The target is the Tat (twin-arginine translocation) pathway signal sequence protein from Halohasta, possibly just one domain of it.

Target sequence: MVRHPISRRSLLATTAAGVAGLAGCTSAGEGDCRTAFDGIATVDISSMEIYDIEAAAGQRLYLNFRRLDGPRASLSVFGPNEESLLRLQNVDRLERVFEVSEPGTYSVVTRNESTDGSGRWETTVTVYRGWCGDVF

Starting nanobody, numbered sequentially along the chain: EVQLVESGGGLVQPGGSLRLSCAASGFTLRRKVMAWFRQAPGKEREFVAESFGSYVLGYGASVVGRFTMSRDDSKNTVYLQMNSLRAEDTAVYYCAANSRGYGSGRYGYWGQGTLVTVSS

Structure prediction before any mutation:
């Protein structure tokens, strides 16, 4: 089997990213395969979540989305210059790789455009360079 | 401090046009989700338009095709161009900004509103 189970950089790493405010200087080092975001959100009617991911040129973003409960999502991805990289509606599950040519902040936006109730959605974003067998 | 200030409201005849402005301070519009809402007397607040930066995410069903959301980064200002106005467009119009961060509601920052009256 050439594929490993999905490896989660620890939830501590995800939590620390919000706290450290730090230093992108460690991102160039080891572990070119890191979880930039991993979480479950309850998104109310007419509400959204915005996940900002820092990425460098030559990296890739792996987006994994799945609906755990409730309505399907409207899902958008924007690059650092506000360019639209993805715009889909009624998403139940998505896996997508984005090549990073422009360095900076990428945004994943999950929106509840339904009238049926809250969505419970899981979003994982992995940033890597070259190969990341632990994600795939 | 984040502030949103709407302007450009007024009295206009049916079929006319009006442009609303929302001047933002305390943050820049780049990569921000901005929206317009409106509230007519005795009614619940209604979604009008929403954008991520300059990219419009959607319009309310009652205004699609007649209203256009845009922005001017050099003035840090969001606009709502309203064409083919109707009496039912009479409302106080509000500019809103999404609060980034965990646990934010849809919009944490609101202007005080500008009144649009569509009447013969």
């Amino acid at each position: 089997m050439v594929r490993h189970p999905i490896s989660r950089r620890s939830l501590l790493a995800t939590t620390a990213a919000g706290v450290a405010g730090l230093a992108g200087c460690t991102s160039a080092g080891e572990g070119d395969c890191r979880t930039a975001f991993d979480g479950i959100a309850t998104v109310d009617i007419s509400s959204m979540e915005i996940y900002d991911i820092e990425a460098a040129a030559g990296q890739r973003l792996y987006l994994n989305f799945r609906r755990l409960d409730g309505p399907r999502a409207s899902l958008s991805v924007f690059g650092p210059n506000e360019e639209s990289l993805l715009r889909l509606q009624n998403v139940d599950r998505l896996e997508r790789v984005f090549e990073v040519s422009e360095p900076g902040t990428y945004s994943v936006v999950t929106r509840n455009e339904s009238t049926d109730g809250s969505g419970r959605w899981e979003t994982t974003v992995t940033v890597y360079r070259g190969w990341c067998g632990d994600v795939f | 401090e984040v502030q949103l200030v709407e302007s450009g409201g007024g009295l206009v005849q049916p079929g006319g046009s009006l442009r609303l402005s929302c001047a933002a301070s305390g943050f820049t519009l780049r990569r921000k989700v901005m929206a317009w809402f409106r509230q007519a007397p005795g009614k619940e607040r209604e979604f009008v338009a929403e954008s991520f930066g300059s990219y419009v995410l959607g319009y309310g069903a009652s205004v699609v095709g007649r209203f256009t959301m845009s922005r001017d980064d050099s003035k840090n200002t969001v606009y709502l161009q309203m064409n083919s106005l109707r009496a039912e467009d009479t409302a106080v119009y509000y500019c809103a900004a999404n609060s980034r961060g965990y646990g934010s509601g849809r919009y944490g920052y609101w202007g005080q509103g500008t009144l649009v009256t569509v009447s013969s």

All structures and effects described here come from a prediction model rather than measurement, and real binding may differ.

## Candidate 1: F52Y/R106K

For F52Y/R106K, the model predicts weaker binding than for the starting design, which remains the template, meaning the best design so far. Binder Phe52 in CDR2 rests against target Phe78, Ser107 and Val109. Tyrosine adds a hydrogen bond to Ser107 but gives up Val109, so a hydroxyl may be a poor trade on this largely nonpolar patch. Position 106 in CDR3 only grazes the target as either arginine or lysine.

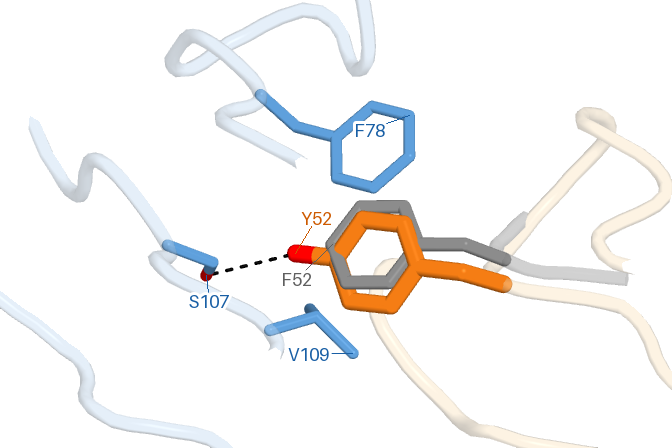
F52Y beside target Phe78, Ser107 and Val109, with the old side chain in gray, the new one in orange and target residues in blue. The close-ups each come from a single predicted structure, whose polar contacts are dashed; some don't hold up in repeat predictions, and the text doesn't count them.

## Candidate 2: S54R/R100M

In simulations of the complex, S54R/R100M is predicted to bind less favorably than the template and is dropped. In CDR2, Arg54 loses the serine's side-chain hydrogen bond to target Glu82, but lies against that residue and reaches the backbone of Asn81. In CDR3, Arg100 covers target Ile50 and pairs with Asp52, whereas methionine makes no steady contact. That lost charge pair could matter, though binder Tyr55 and Leu57 also let go of target Arg87.

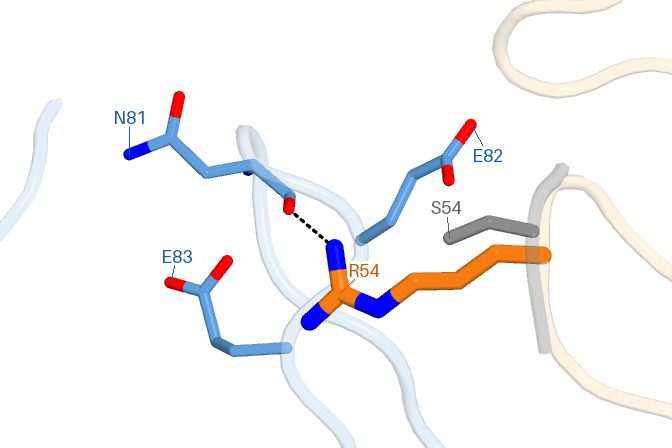
S54R with target Asn81, Glu82 and Glu83.

## Candidate 3: V56I/R106N

Assessed by the model, V56I/R106N performs about like the template, which stays. Binder residue 56 in CDR2 hydrogen-bonds to target Arg87 through its backbone, which isoleucine does just as valine does. Asn106, like the arginine before it, merely brushes target Ser47.

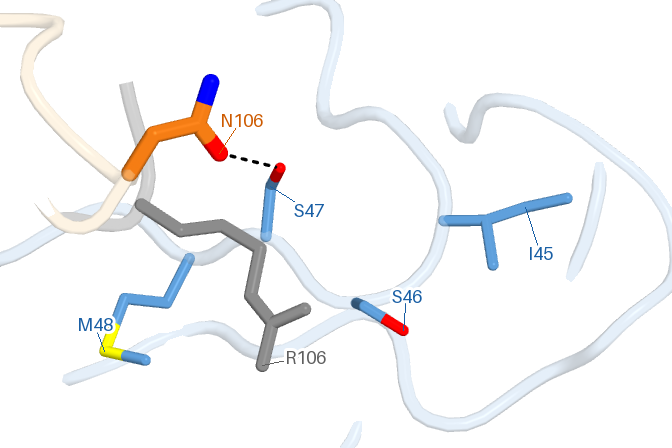
R106N near target Ile45, Ser46, Ser47 and Met48.

## Candidate 4: S54R/L57M

The S54R/L57M pair boosts predicted affinity and becomes the template. Met57 in CDR2 keeps the leucine's contacts with target Phe78 and Arg111 and its backbone hydrogen bond to Arg87, then adds another from its backbone to Arg111. A flexible, unbranched side chain may let the main chain settle better here. Arg54 shows only a backbone bond to target Glu82, so the new contact is at 57, but the substitutions are not tested separately.

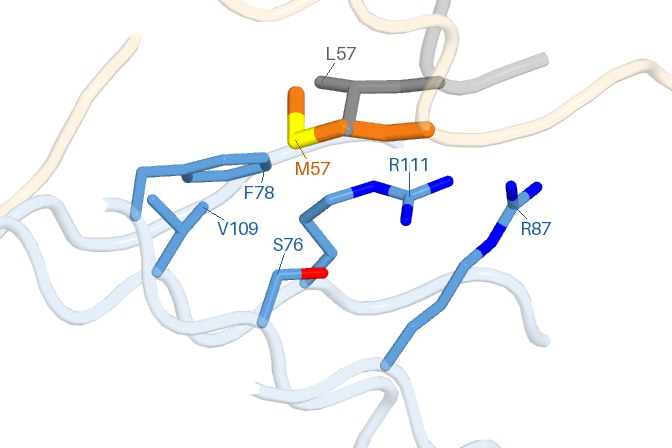
L57M among target Ser76, Phe78, Arg87, Val109 and Arg111.

## Candidate 5: Y55H/G103S

With Y55H/G103S, the binder's modelled hold tightens, and both substitutions enter the template. Tyr55 in CDR2 lies across target Phe78, Ser84 and Arg87. The smaller histidine keeps Phe78 and hydrogen-bonds to the backbone of Glu82. Position 103 in CDR3 only skims target Met48 and Glu49, before and after.

Nearby, binder Arg31 gains a salt bridge to target Asp52, Phe52 reaches target Ile50, and Arg54 bonds to the Glu82 backbone, while Met57 loses its bond to Arg87. The gain may come from this wider resettling.

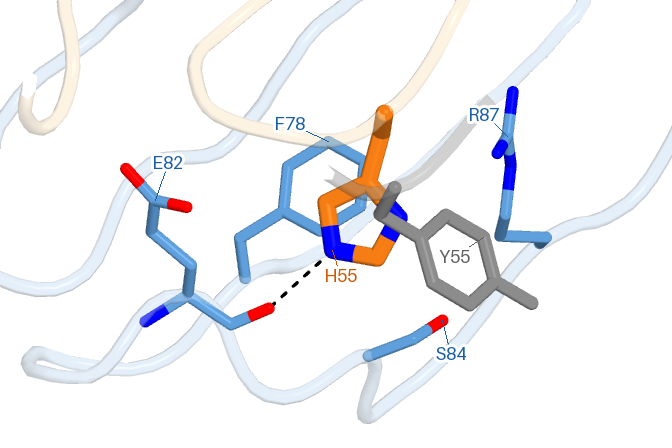
Y55H with target Phe78, Glu82, Ser84 and Arg87.

## Candidate 6: R31Q/R54M

The model predicts impaired binding for R31Q/R54M, so the template stands. Arg31 in CDR1 is a hub, pairing with target Asp52 and hydrogen-bonding to Gly79, Glu82, Thr105 and Ser107. Glutamine, shorter and neutral, retains only the bonds to Glu82 and Thr105. Met54 still lies against target Glu82 and keeps its own backbone bond, but cannot reproduce the arginine's salt bridge or side-chain hydrogen bonds. Either loss could contribute.

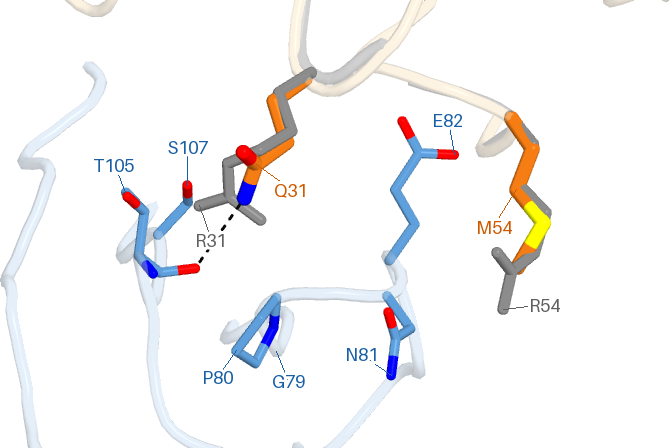
R31Q and R54M, with the old binder laid onto the new pose, beside target Gly79, Pro80, Asn81, Glu82, Thr105 and Ser107.

## Candidate 7: G53N/S104W

The computed G53N/S104W complex is less favorable than the template's, and neither substitution is kept. Ser104 in CDR3 sits against target Met48 and hydrogen-bonds to its backbone. Tryptophan finds no steady contact, perhaps because it is too bulky for that close approach. Asn53 in CDR2 touches target Glu82 more than glycine does, but the pose shifts and binder Arg31 loses its bonds to target Gly79, Glu82 and Thr105.

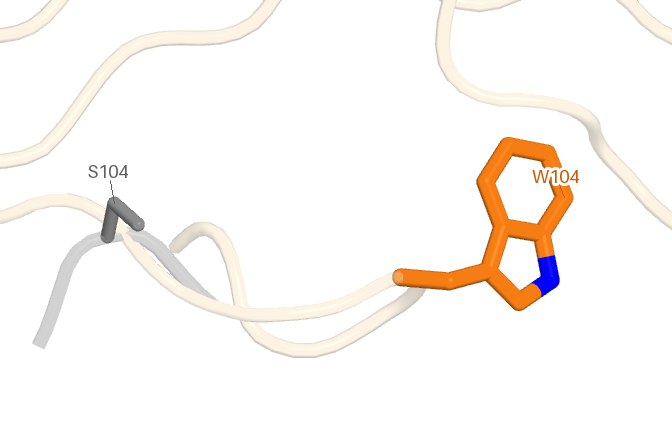
S104W, with the old binder laid onto the new pose and no target residue close enough to draw.

## Candidate 8: R54N/G58D

R54N/G58D underperforms the template by a wide margin in the prediction and is discarded. Asn54 retains only the backbone bond to target Glu82. Asp58 replaces a CDR2 glycine near target Arg111 and puts a negative charge close to Glu113, so repulsion is a plausible cause. Losing glycine's flexibility may also disturb the loop, as binder Met57 leaves target Met48 and Phe52 leaves target Ile50.

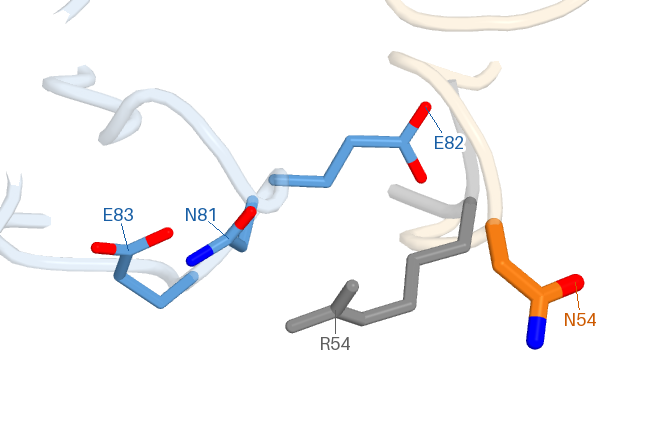
R54N with target Asn81, Glu82 and Glu83.

## Candidate 9: M57I/S99K

The M57I/S99K substitutions compromise predicted affinity, leaving the template as it is. Binder Met57 by now spans target Met48, Phe78, Val109 and Arg111. Isoleucine loses Val109 and the backbone hydrogen bond to Arg111, possibly because branching next to the main chain restricts its fit. Position 99 in CDR3 has no steady target contact as serine or lysine.

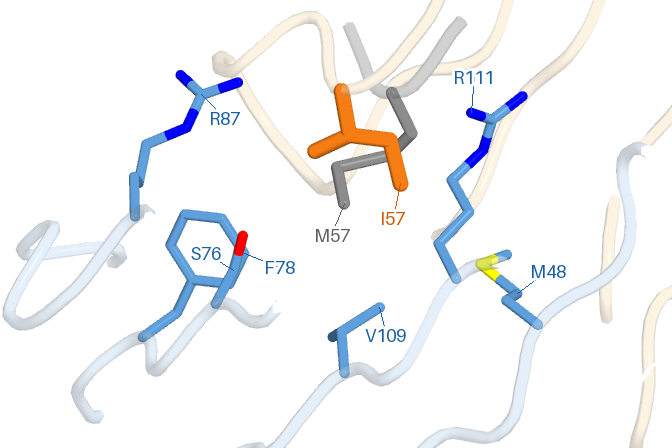
M57I among target Met48, Ser76, Phe78, Arg87, Val109 and Arg111.

## Candidate 10: R54S/M57L

With R54S/M57L, the computed hold is about unchanged, and the template keeps Arg54 and Met57. Ser54 replaces the salt bridge to target Glu82 with a hydrogen bond. Leu57 misses target Val109, as isoleucine does, but preserves the backbone bond to Arg111, suggesting that this bond matters more. Binder Arg31 loses its pairing with target Asp52, and Phe52 its contact with target Ile50, at no evident net cost.

This reverses candidate 4, so that pair's advantage seems to fade once His55 and Ser103 are present.

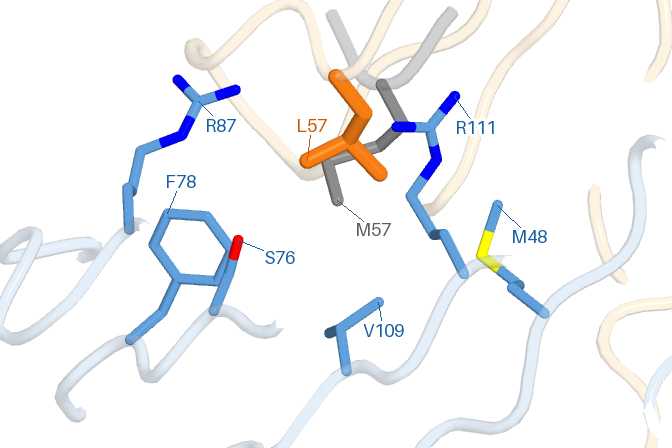
M57L among target Met48, Ser76, Phe78, Arg87, Val109 and Arg111.

## Candidate 11: R30S/S51Y

Predicted binding falls with R30S/S51Y, which is not carried forward. Arg30 in CDR1 hydrogen-bonds to target Asn81 and the backbone of Pro80. Serine makes neither bond, probably for lack of reach, and binder Arg54 also loses its salt bridge to target Glu82. Tyr51 in CDR2 has only the serine's faint contact with target Met48, although its bulk could affect the loop.

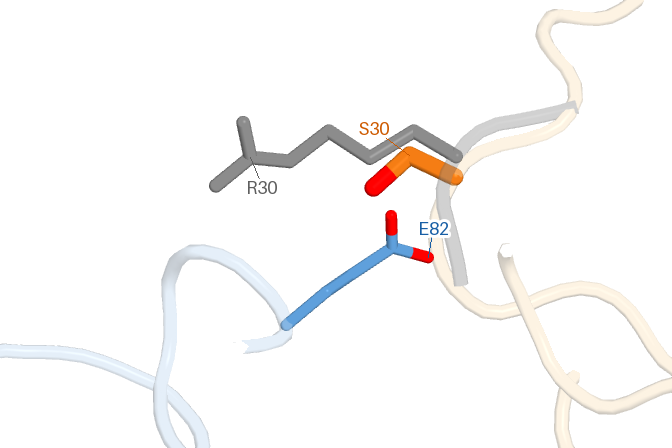
R30S near target Glu82, with the old binder laid onto the new pose.

## Candidate 12: M57I/S103N

In the modelled complex, M57I/S103N is expected to bind less favorably than the template and is set aside. Ile57 again loses target Val109 and the backbone bond to Arg111, while Asn103 just grazes target Glu49. Binder Arg31 and Phe52 lose target Asp52 and Ile50, respectively. The same contact losses at 57 and the same outcome with two different partner substitutions strengthen the case against isoleucine there.

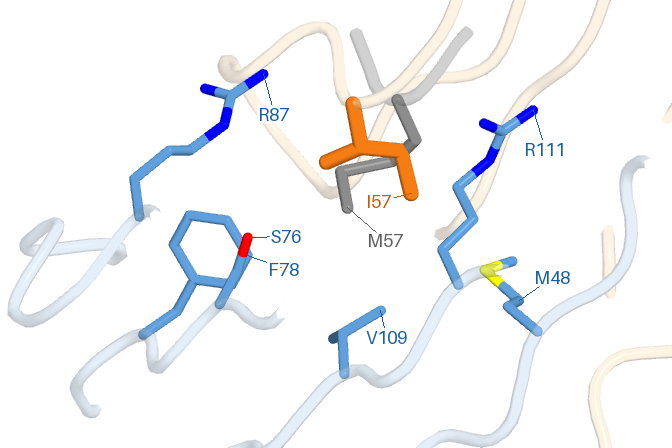
M57I beside target Met48, Ser76, Phe78, Arg87, Val109 and Arg111.

## Candidate 13: F52Y/M57K

The model places F52Y/M57K far below the template, so it is dropped. No reliable pose emerges, and the new contacts cannot be read. Binder Phe52 and Met57 both cover target Phe78, and these substitutions make both more polar. Lysine would also bring a positive charge next to target Arg111, a reasonable but unconfirmed explanation.

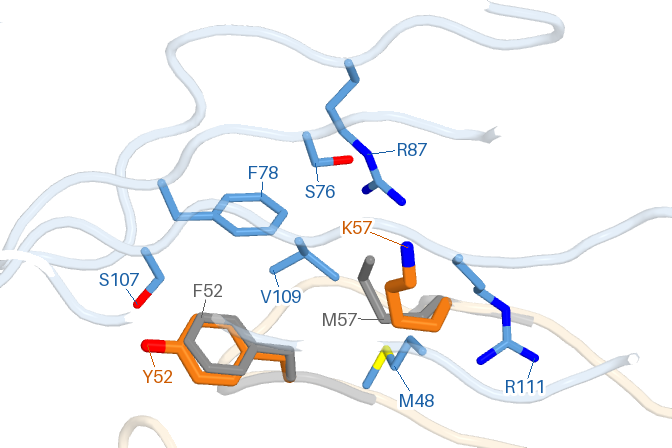
M57K and F52Y, with the variant laid onto the template's pose, among target Met48, Ser76, Phe78, Arg87, Ser107, Val109 and Arg111.

## Candidate 14: R30I/R31Y

R30I/R31Y sharply compromises expected affinity and is discarded. Neither new side chain makes a steady contact, so the CDR1 network with target Gly79 through Glu82, Thr105 and Ser107 disappears. The pose shifts and binder Lys32 takes up target Asp52, apparently without compensating. The exposed carbonyls here seem to call for long hydrogen-bond donors.

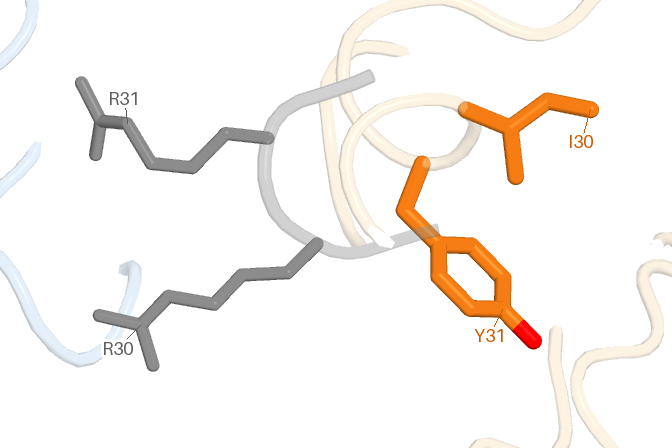
R31Y and R30I, with the old binder laid onto the new pose and no target residue close enough to draw.

## Candidate 15: S99K/G101S

With S99K/G101S, the predicted grip tightens, making this the new template. Neither CDR3 residue touches the target steadily, and Gly101 had only brushed target Ile50. The one added contact is binder Glu50 resting against target Arg111. The contacts do not really explain the gain, though a change in loop shape might. Lys99 also appears in candidate 9, which fares worse, so it is no guarantee of improvement.

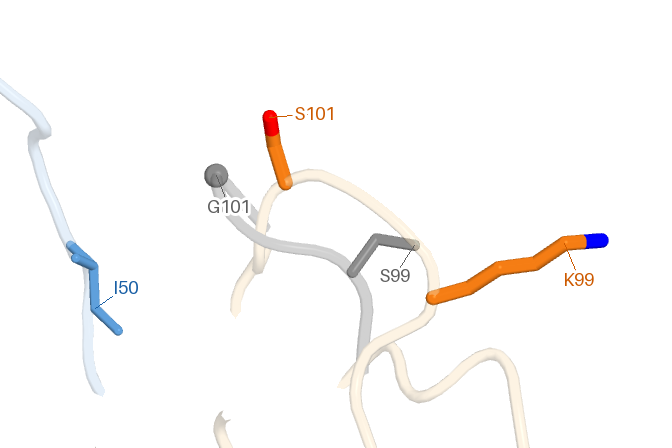
G101S and S99K, with target Ile50.

## Candidate 16: L29M/R30K

The model predicts essentially unaltered binding for L29M/R30K, and the template stays. Position 29 in CDR1 only skirts target Glu82 as leucine or methionine. Lys30 keeps the hydrogen bond to target Asn81 but loses the one to Pro80, and binder Glu50 no longer rests against target Arg111. A long, positive donor may be enough at 30.

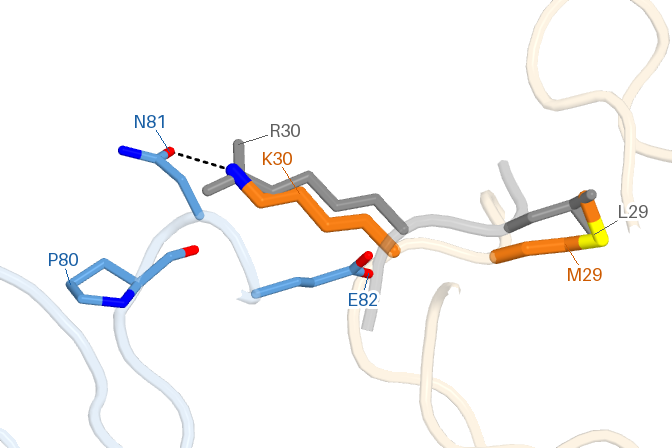
R30K and L29M with target Pro80, Asn81 and Glu82.

## What the predictions favor

The best design is candidate 15, carrying S54R/Y55H/L57M/S99K/G101S/G103S. It has a confidently modelled interface and is predicted to bind far better than the starting nanobody.

Final sequence: EVQLVESGGGLVQPGGSLRLSCAASGFTLRRKVMAWFRQAPGKEREFVAESFGRHVMGYGASVVGRFTMSRDDSKNTVYLQMNSLRAEDTAVYYCAANKRSYSSGRYGYWGQGTLVTVSS

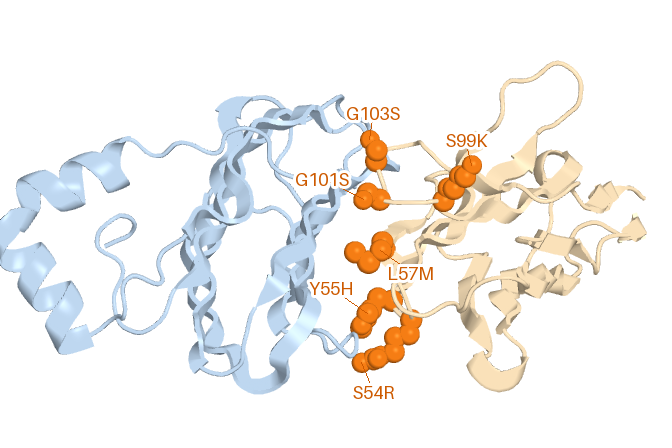
The whole final complex, with the target in pale blue, the binder in pale orange and side chains that differ from the start as orange spheres.

Around the target loop from Gly79 to Glu82, the predictions favor hydrogen-bond donors and positive charge. That means arginine at binder position 31, arginine or lysine at 30, and arginine or serine at 54. Histidine at 55 bonds to the same loop, and framework Arg71 pairs with target Glu82.

On the strand surface formed by target Met48, Ile50, Phe78 and Val109, they favor nonpolar cover: phenylalanine at binder position 52 and methionine or leucine at 57, supported by Val33 and Tyr102. Binder Glu50 supplies a counter-charge for target Arg111, and the backbones of binder residues 56 and 57 bond to target Arg87 and Arg111.

The predictions disfavor stripping the long donors from CDR1, tyrosine at binder position 52, isoleucine or lysine at 57, an acid at 58 near target Glu113, and bulk at 104. Every substitution is tested as part of a pair, so these single-position preferences remain inferences.